Substitutions in a minibinder directed at an Arthrobacter UspA domain-containing protein

The target was a UspA domain-containing protein from Arthrobacter, with the sequence: MNNDDVARRPVVLVGVDGSPHSHHALREARRFAGLLGCDVEVLTAWQYPLMVEPMSAVQWDPAEDARQLQDASVRDVFGAEPPPGLQRTVRQGQAAHLLIEASKRAELLVVGCRGHGGFAGLLLGSVSSSVAAHAHCAVLITHIEHTQ

The starting minibinder had the sequence: SKDKRNVRRTLRVLKAIRKFGLKNVILVLNLEVSEDQARKLVRDADKDAPIQVIVNVGGPGKLKSVPVTSEQFVKWLKTIPGFKEVIDAVDAE

Predicted complex (target, then binder):
């Protein structure tokens, strides 16, 4: 026992943006959460767009869009049986910044990337690169296997 | 400290990877290491190893990916001052 465990349930943190890479990362987050005895926390970032369409902006809510995207992603990946204790976070801001800040409370941060596997073939997007360089916990980088 | 916390968390993930024989895992150690420390890790690289470890060399954003076994990675961590005790503590859990 130690004091570091008392204030907060341990989590595996994963960023979800609706992409196949983020859905794969979410599957791996569940797997590792089970192995590590953690809950899963899903974080989805949103921002106001730089350009607003000429029609009524009142009919559009990017925060609600992000909530719906996250809900759809959770349904697509977990179906009717999400992991117990699933924590759902939707926050305004840049995805990398939000994930780096949230990593202070996580046991593991899972992010997706495109990669070929192996020593020389790793490709990181801007979010994955920033997270790898700056996160406050271990980072697991996942990739969808590429078929020829 | 932040470095010891990050290493402790990484070791717990590595322990799970090893316990279940997981392969094709890319794991980032959020610890800045010197070029000499990184060279020692690269020297032991094994292209068939089940994990790739990513370290920062010479500053943030200077990432290097090294395929190593969990045994090689732990052995390498023990060569860095201050981490043998962290490893022993995690092993005792």

All structures and binding outcomes described here were predicted by computation, and none came from an assay.

The first variant, V13E+S65M, sharply lowered predicted affinity. In the starting design, Val13 of the binder's first helix lay against target Phe32 and Leu108, while the binder's loop residue Ser65 made no lasting contact. The variant could not be placed reliably on the target. Burying a carboxylate between two hydrophobic side chains was the likeliest cause, although the substitutions were not separated. The starting design remained the incumbent.

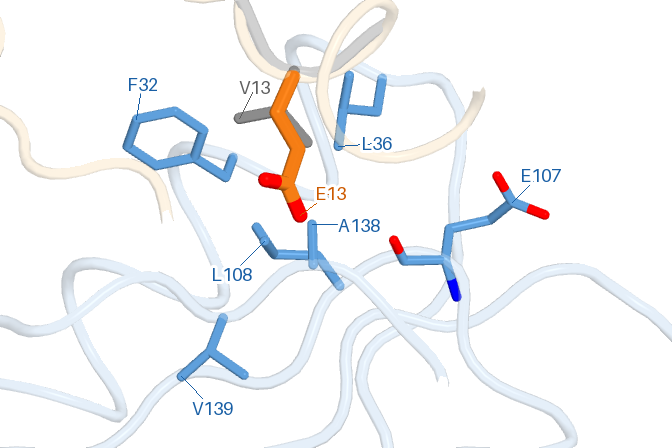
V13E laid onto the earlier design's pose, with the old side chain in gray, the new one in orange and target residues, including Phe32 and Leu108, in blue. These views use one predicted model apiece and draw its polar contacts as dashes; only those that persist from model to model count as bonds in the text.

Computed binding went down with A16P+I17L. In the binder's first helix, Ala16 had only grazed target Leu35 and Leu36, whereas Pro16 rested on target Phe32 and Leu35. Binder Leu17 met target Phe32 just as isoleucine had. The contacts did not explain the loss, but proline lacks an amide hydrogen and may have strained the helix. Neither substitution was kept.

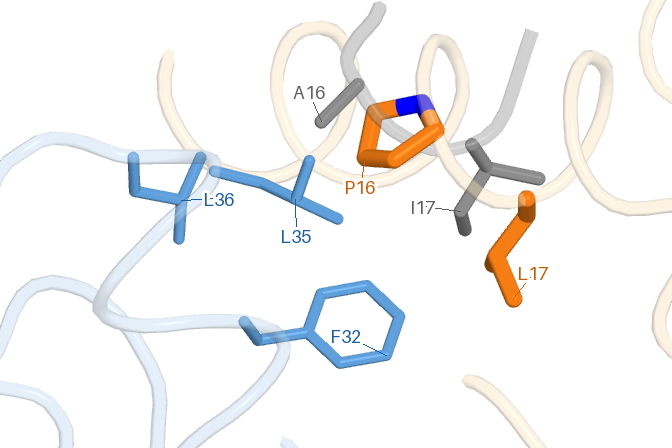
A16P+I17L beside target Phe32, Leu35 and Leu36.

A16W+S65P was predicted to improve binding and became the incumbent. Where alanine had scarcely reached the target, binder Trp16 lay against target Phe32 and Leu35. Binder position 65 formed no stable contact as either serine or proline. A broad indole ring is well suited to covering aromatic and aliphatic side chains, which made tryptophan the more plausible contributor, though it was not tested alone.

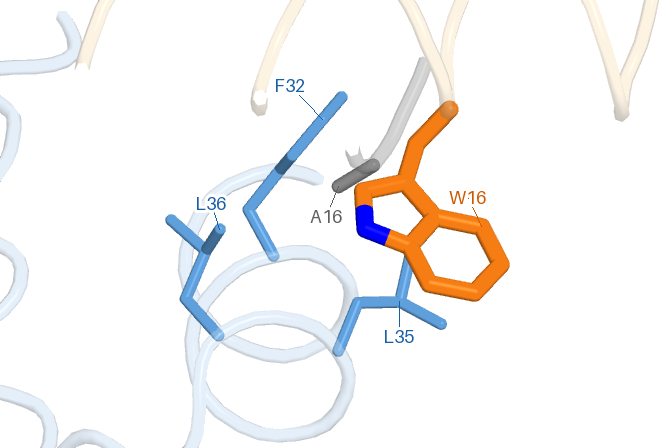
A16W beside target Phe32, Leu35 and Leu36.

With R9K+I17M, predicted affinity fell, and the incumbent stood. Both helix positions kept their partners: binder Lys9 preserved the packing and salt bridge that arginine had made with target Glu107, and binder Met17 settled on target Phe32, which Ile17 only brushed in the incumbent. Elsewhere, binder Leu27 gained contact with target Leu140, but binder Trp16, Val28 and Leu63 lost target Phe32, Val139 and Ala132, respectively. Methionine may have competed with the neighbouring tryptophan, or lysine may have held the helix differently.

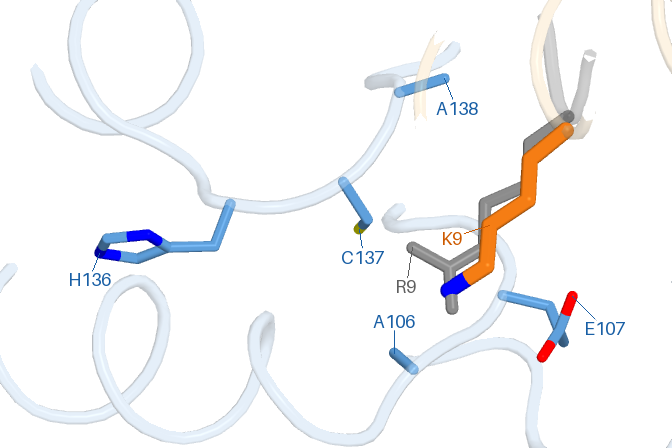
R9K near target Glu107, His136 and Cys137.

R12Y+V28F produced a large drop in computed binding and was discarded. Binder Tyr12 leaned on target Leu36, which arginine had hardly reached. In the binder's first strand, Phe28 kept valine's backbone hydrogen bond to target Val139 and its contacts with target Ala132 and Ile141, but exchanged packing against Val139 for target Phe119. Binder Arg5 gained a salt bridge to target Glu107, and binder Asn6 a hydrogen bond to the backbone of target His136. However, binder Ile26 lost its packing against target Ile141, and binder Leu63 left target Ala132 and Ala133. The phenyl ring may have been too bulky for a site that fitted valine.

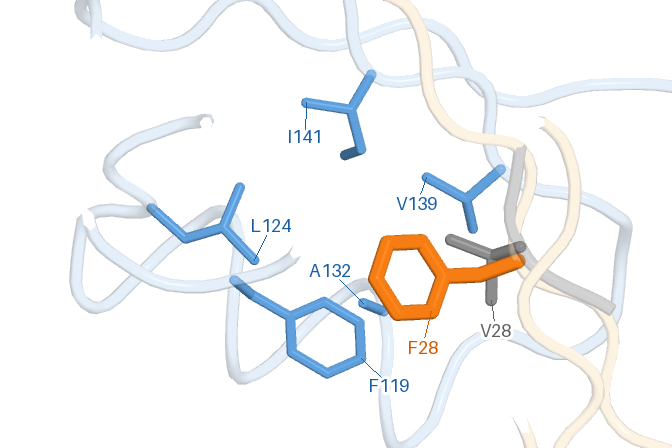
V28F among target Phe119, Ala132, Val139 and Ile141.

Predicted affinity was much lower for L22S+N24T+Q52I, so the incumbent was retained. In the binder loop preceding the first strand, Ser22 gave up leucine's contact with target Phe32, although binder Ile17 gained one. Binder Asn24 had lain against target His143 and Glu145, whereas Thr24 met target Phe119 and formed hydrogen bonds with Glu145. In the binder's second strand, position 52 traded a glancing contact with target Leu122 for one with Phe119. Rearrangement of the loop contacts may have been costly, but no single substitution could be blamed.

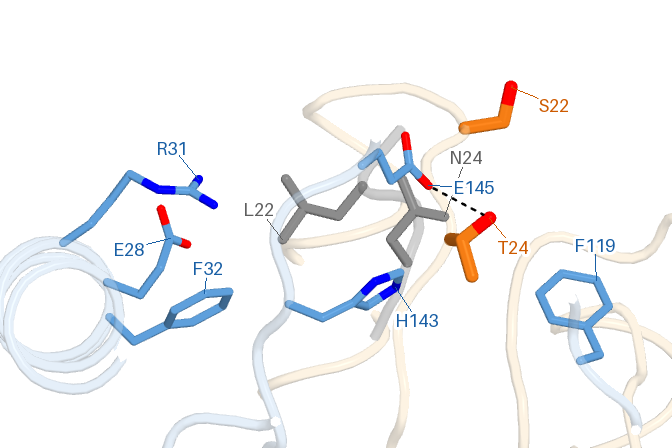
L22S+N24T with target Phe32, Phe119, His143 and Glu145.

N6Y+R12K was predicted to impair binding severely and was not carried forward. Binder Tyr6 rested on target Cys137, where asparagine had only skimmed that residue and His136. Binder Lys12, like the arginine before it, was marginally in reach of target Leu36. Binder Ile17 gained packing against target Phe32, while binder Ile26 lost it against target Ile141. These modest changes did not readily account for so large an effect.

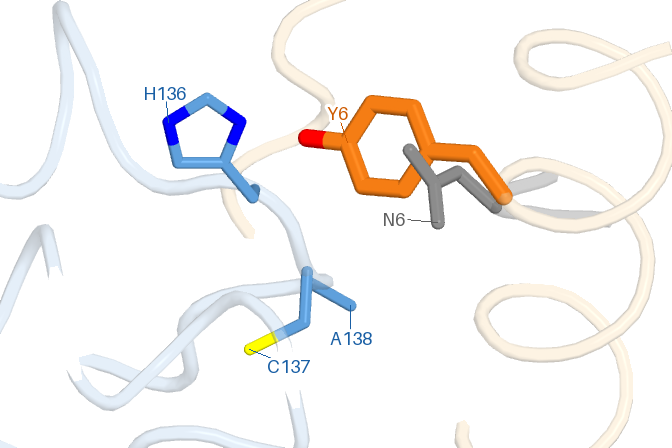
N6Y beside target His136, Cys137 and Ala138.

For L22Y+L27K, computed binding went down steeply, leaving the incumbent in place. Binder Leu22 had contacted target Phe32, and binder Leu27, in the first strand, had sat at the edge of target Val139 and Leu140. No dependable pose emerged for the variant, so its contacts were unknown. A charged lysine beside that hydrophobic target strand was a plausible liability, as was the extra bulk of tyrosine near Phe32.

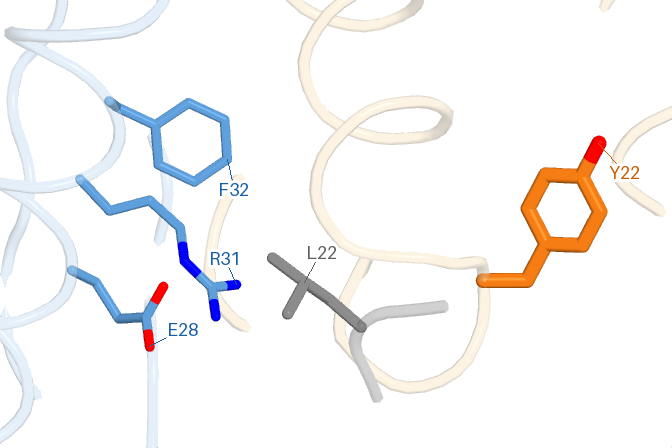
L22Y laid onto the earlier design's pose, near target Glu28, Arg31 and Phe32.

Predicted affinity rose with T10E+F20L, and this variant became the incumbent. In the binder's first helix, Glu10 lay against target Ala138, which threonine had only grazed. Binder Leu20 reached target Arg31, Phe32 and Leu35, where phenylalanine had engaged Leu35 alone. Binder Ile17 gained contact with target Phe32, and binder Asn56 gained a hydrogen bond to the backbone of target Ala132. In exchange, binder Val13, Asn24 and Val28 lost packing against target Phe32, His143 and Ile141, respectively. Leucine may have nested against the target helix better than a flat ring, and glutamate offered a longer reach, but their contributions were not resolved.

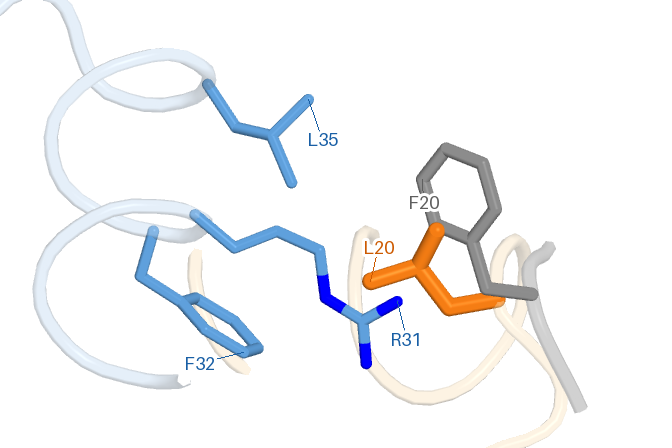
F20L beside target Arg31, Phe32 and Leu35.

W16A+Q52W lowered predicted affinity and was set aside. Binder Ala16 still contacted target Phe32 and Leu35, and binder Trp52 reached target Phe119, whereas glutamine had had no steady partner. A methyl group buries far less surface than an indole, so thinner coverage of the same target residues offered a reasonable explanation.

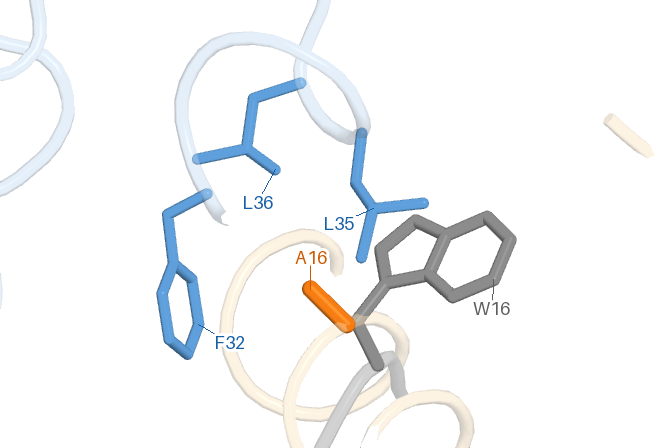
W16A beside target Phe32, Leu35 and Leu36.

With W16A+R18K+Q52W, computed binding fell far below that of the incumbent, which was kept. Binder Ala16 again met target Phe32 and Leu35, and binder Trp52 met target Phe119. Helix position 18 of the binder had no persistent contact as arginine or lysine. Binder Lys19 gained contact with target Leu35 and binder Asn24 a backbone hydrogen bond to target His143, but binder Glu10 left target Ala138 and binder Asn30 lost its hydrogen bond to target Cys137. Only R18K distinguished this variant from the preceding one, suggesting an indirect effect on the seating of the helix.

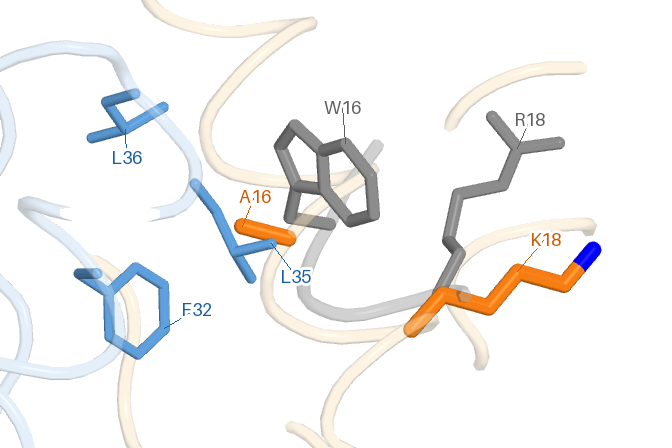
W16A+R18K with target Phe32, Leu35 and Leu36.

W16A+Q52W+P65S was predicted to impair binding and was not adopted. Binder Ala16 retained tryptophan's partners, target Phe32 and Leu35, and binder Trp52 lay on target Phe119. Binder position 65 remained without a stable contact, and binder Asn56 lost its hydrogen bond to target Ala132. The outcome resembled that of W16A+Q52W, implying that Pro65 mattered little and that the earlier gain from A16W+S65P had probably owed more to tryptophan.

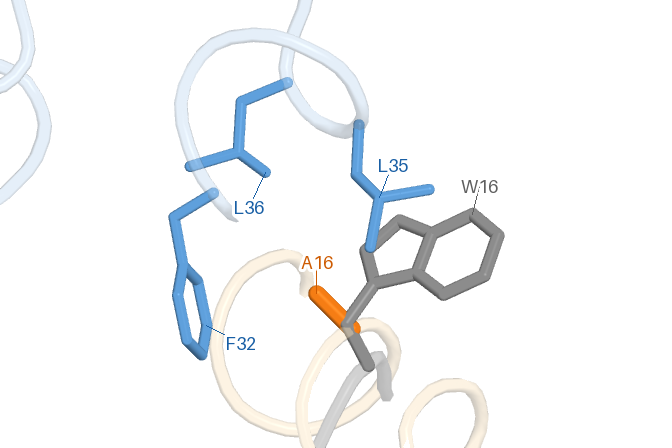
W16A near target Phe32, Leu35 and Leu36.

Computed binding went up with L22S+Q52W+V68I, which became the incumbent. Binder Trp52, replacing a glutamine with no steady partner, now rested on target Leu122. Binder Ser22 kept only a trace of leucine's contact with target Phe32, and the binder's loop position 68 had no lasting contact before or after. Hydrophobic burial at Leu122 was the most visible explanation, though it was not isolated. Any benefit of Trp52 appeared to depend on context, since in the variants lacking Trp16 it had met target Phe119 and predicted affinity had fallen. The result also showed that L22S could be tolerated.

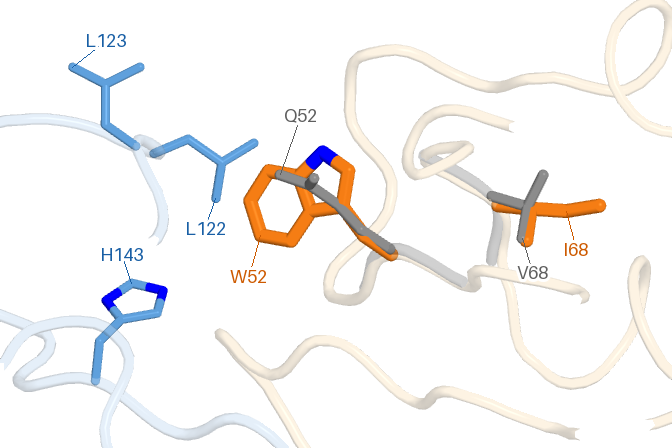
Q52W+V68I with target Leu122, Leu123 and His143.

I26V+P60K left predicted affinity essentially unchanged, and the incumbent stayed. Binder Val26 preserved isoleucine's packing and backbone hydrogen bond with target Ile141, and added contacts with target Leu122 and Ile144. In a binder loop, Lys60 lost proline's contacts with target Ala133 and His134, and the hydrogen bond from binder Asn56 to target Ala132 also disappeared. Gains along the strand may have offset losses in the loop, or neither may have mattered much.

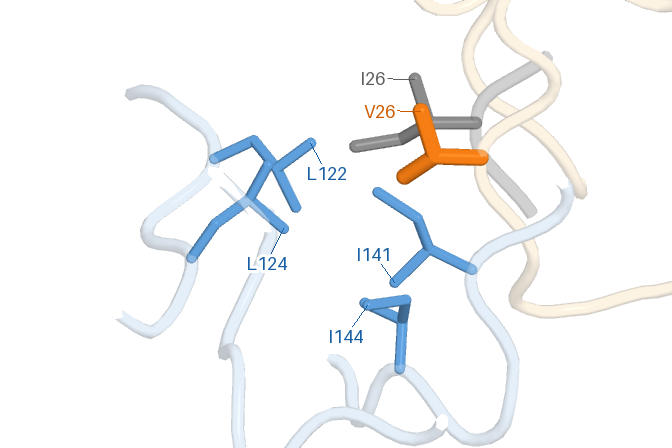
I26V among target Leu122, Ile141 and Ile144.

Predicted affinity fell sharply with E10Q+I26F+L27K, and the variant was rejected. In the incumbent, binder Glu10 contacted target Ala138, binder Ile26 paired with target Ile141, and binder Leu27 bordered target Val139 and Leu140. The variant yielded no trustworthy arrangement on the target. Both variants containing L27K had behaved this way, which cast suspicion on a charge in the pairing strand, although crowding by Phe26 or the change at position 10 could also have contributed.

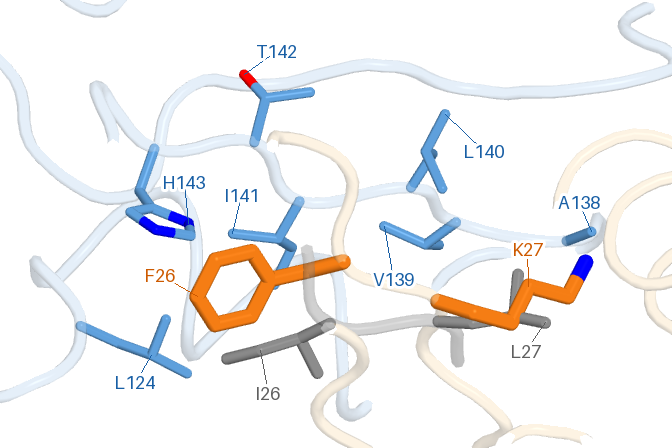
I26F+L27K with target Val139, Leu140 and Ile141.

The best design overall carried T10E+A16W+F20L+L22S+Q52W+S65P+V68I. Its predicted affinity was much higher than that of the starting design, and its interface was modelled with confidence.

Its sequence was: SKDKRNVRRELRVLKWIRKLGSKNVILVLNLEVSEDQARKLVRDADKDAPIWVIVNVGGPGKLKPVPITSEQFVKWLKTIPGFKEVIDAVDAE

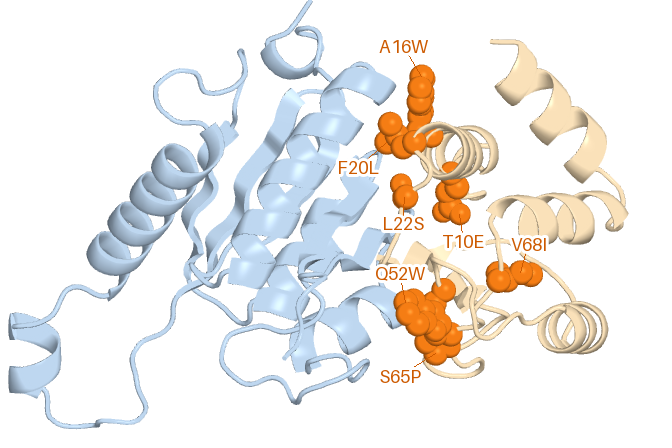
The whole final complex, with the target in pale blue, the binder in pale orange and the side chains that differ from the start as orange spheres.

Taken together, the predictions favored a binder helix that presented a hydrophobic face to target Phe32, Leu35 and Leu108. That face had a small nonpolar residue at position 13, a large aromatic at 16, isoleucine at 17 and leucine at 20. Beside it, binder Arg9 formed a salt bridge with target Glu107, and binder Glu10 reached target Ala138. They also favored a binder strand with compact, branched side chains at 25, 26 and 28, lying along target Val139 to Thr142 and paired with it through backbone hydrogen bonds. Around these elements, binder Trp52 covered target Leu122, and binder Asn30 and Asn56 bonded to the target backbone.

The predictions disfavored variants with a charge at binder position 13 or 27, proline or a return to alanine at 16, or phenylalanine at 26 or 28. Variants that replaced binder Arg9, Arg12 or Arg18 also had lower computed binding, even when lysine preserved the charge. Because substitutions were made in combination, these preferences remained inferences, but their pattern favored broad hydrophobic coverage of the target helix and an uncharged, uncrowded pairing strand.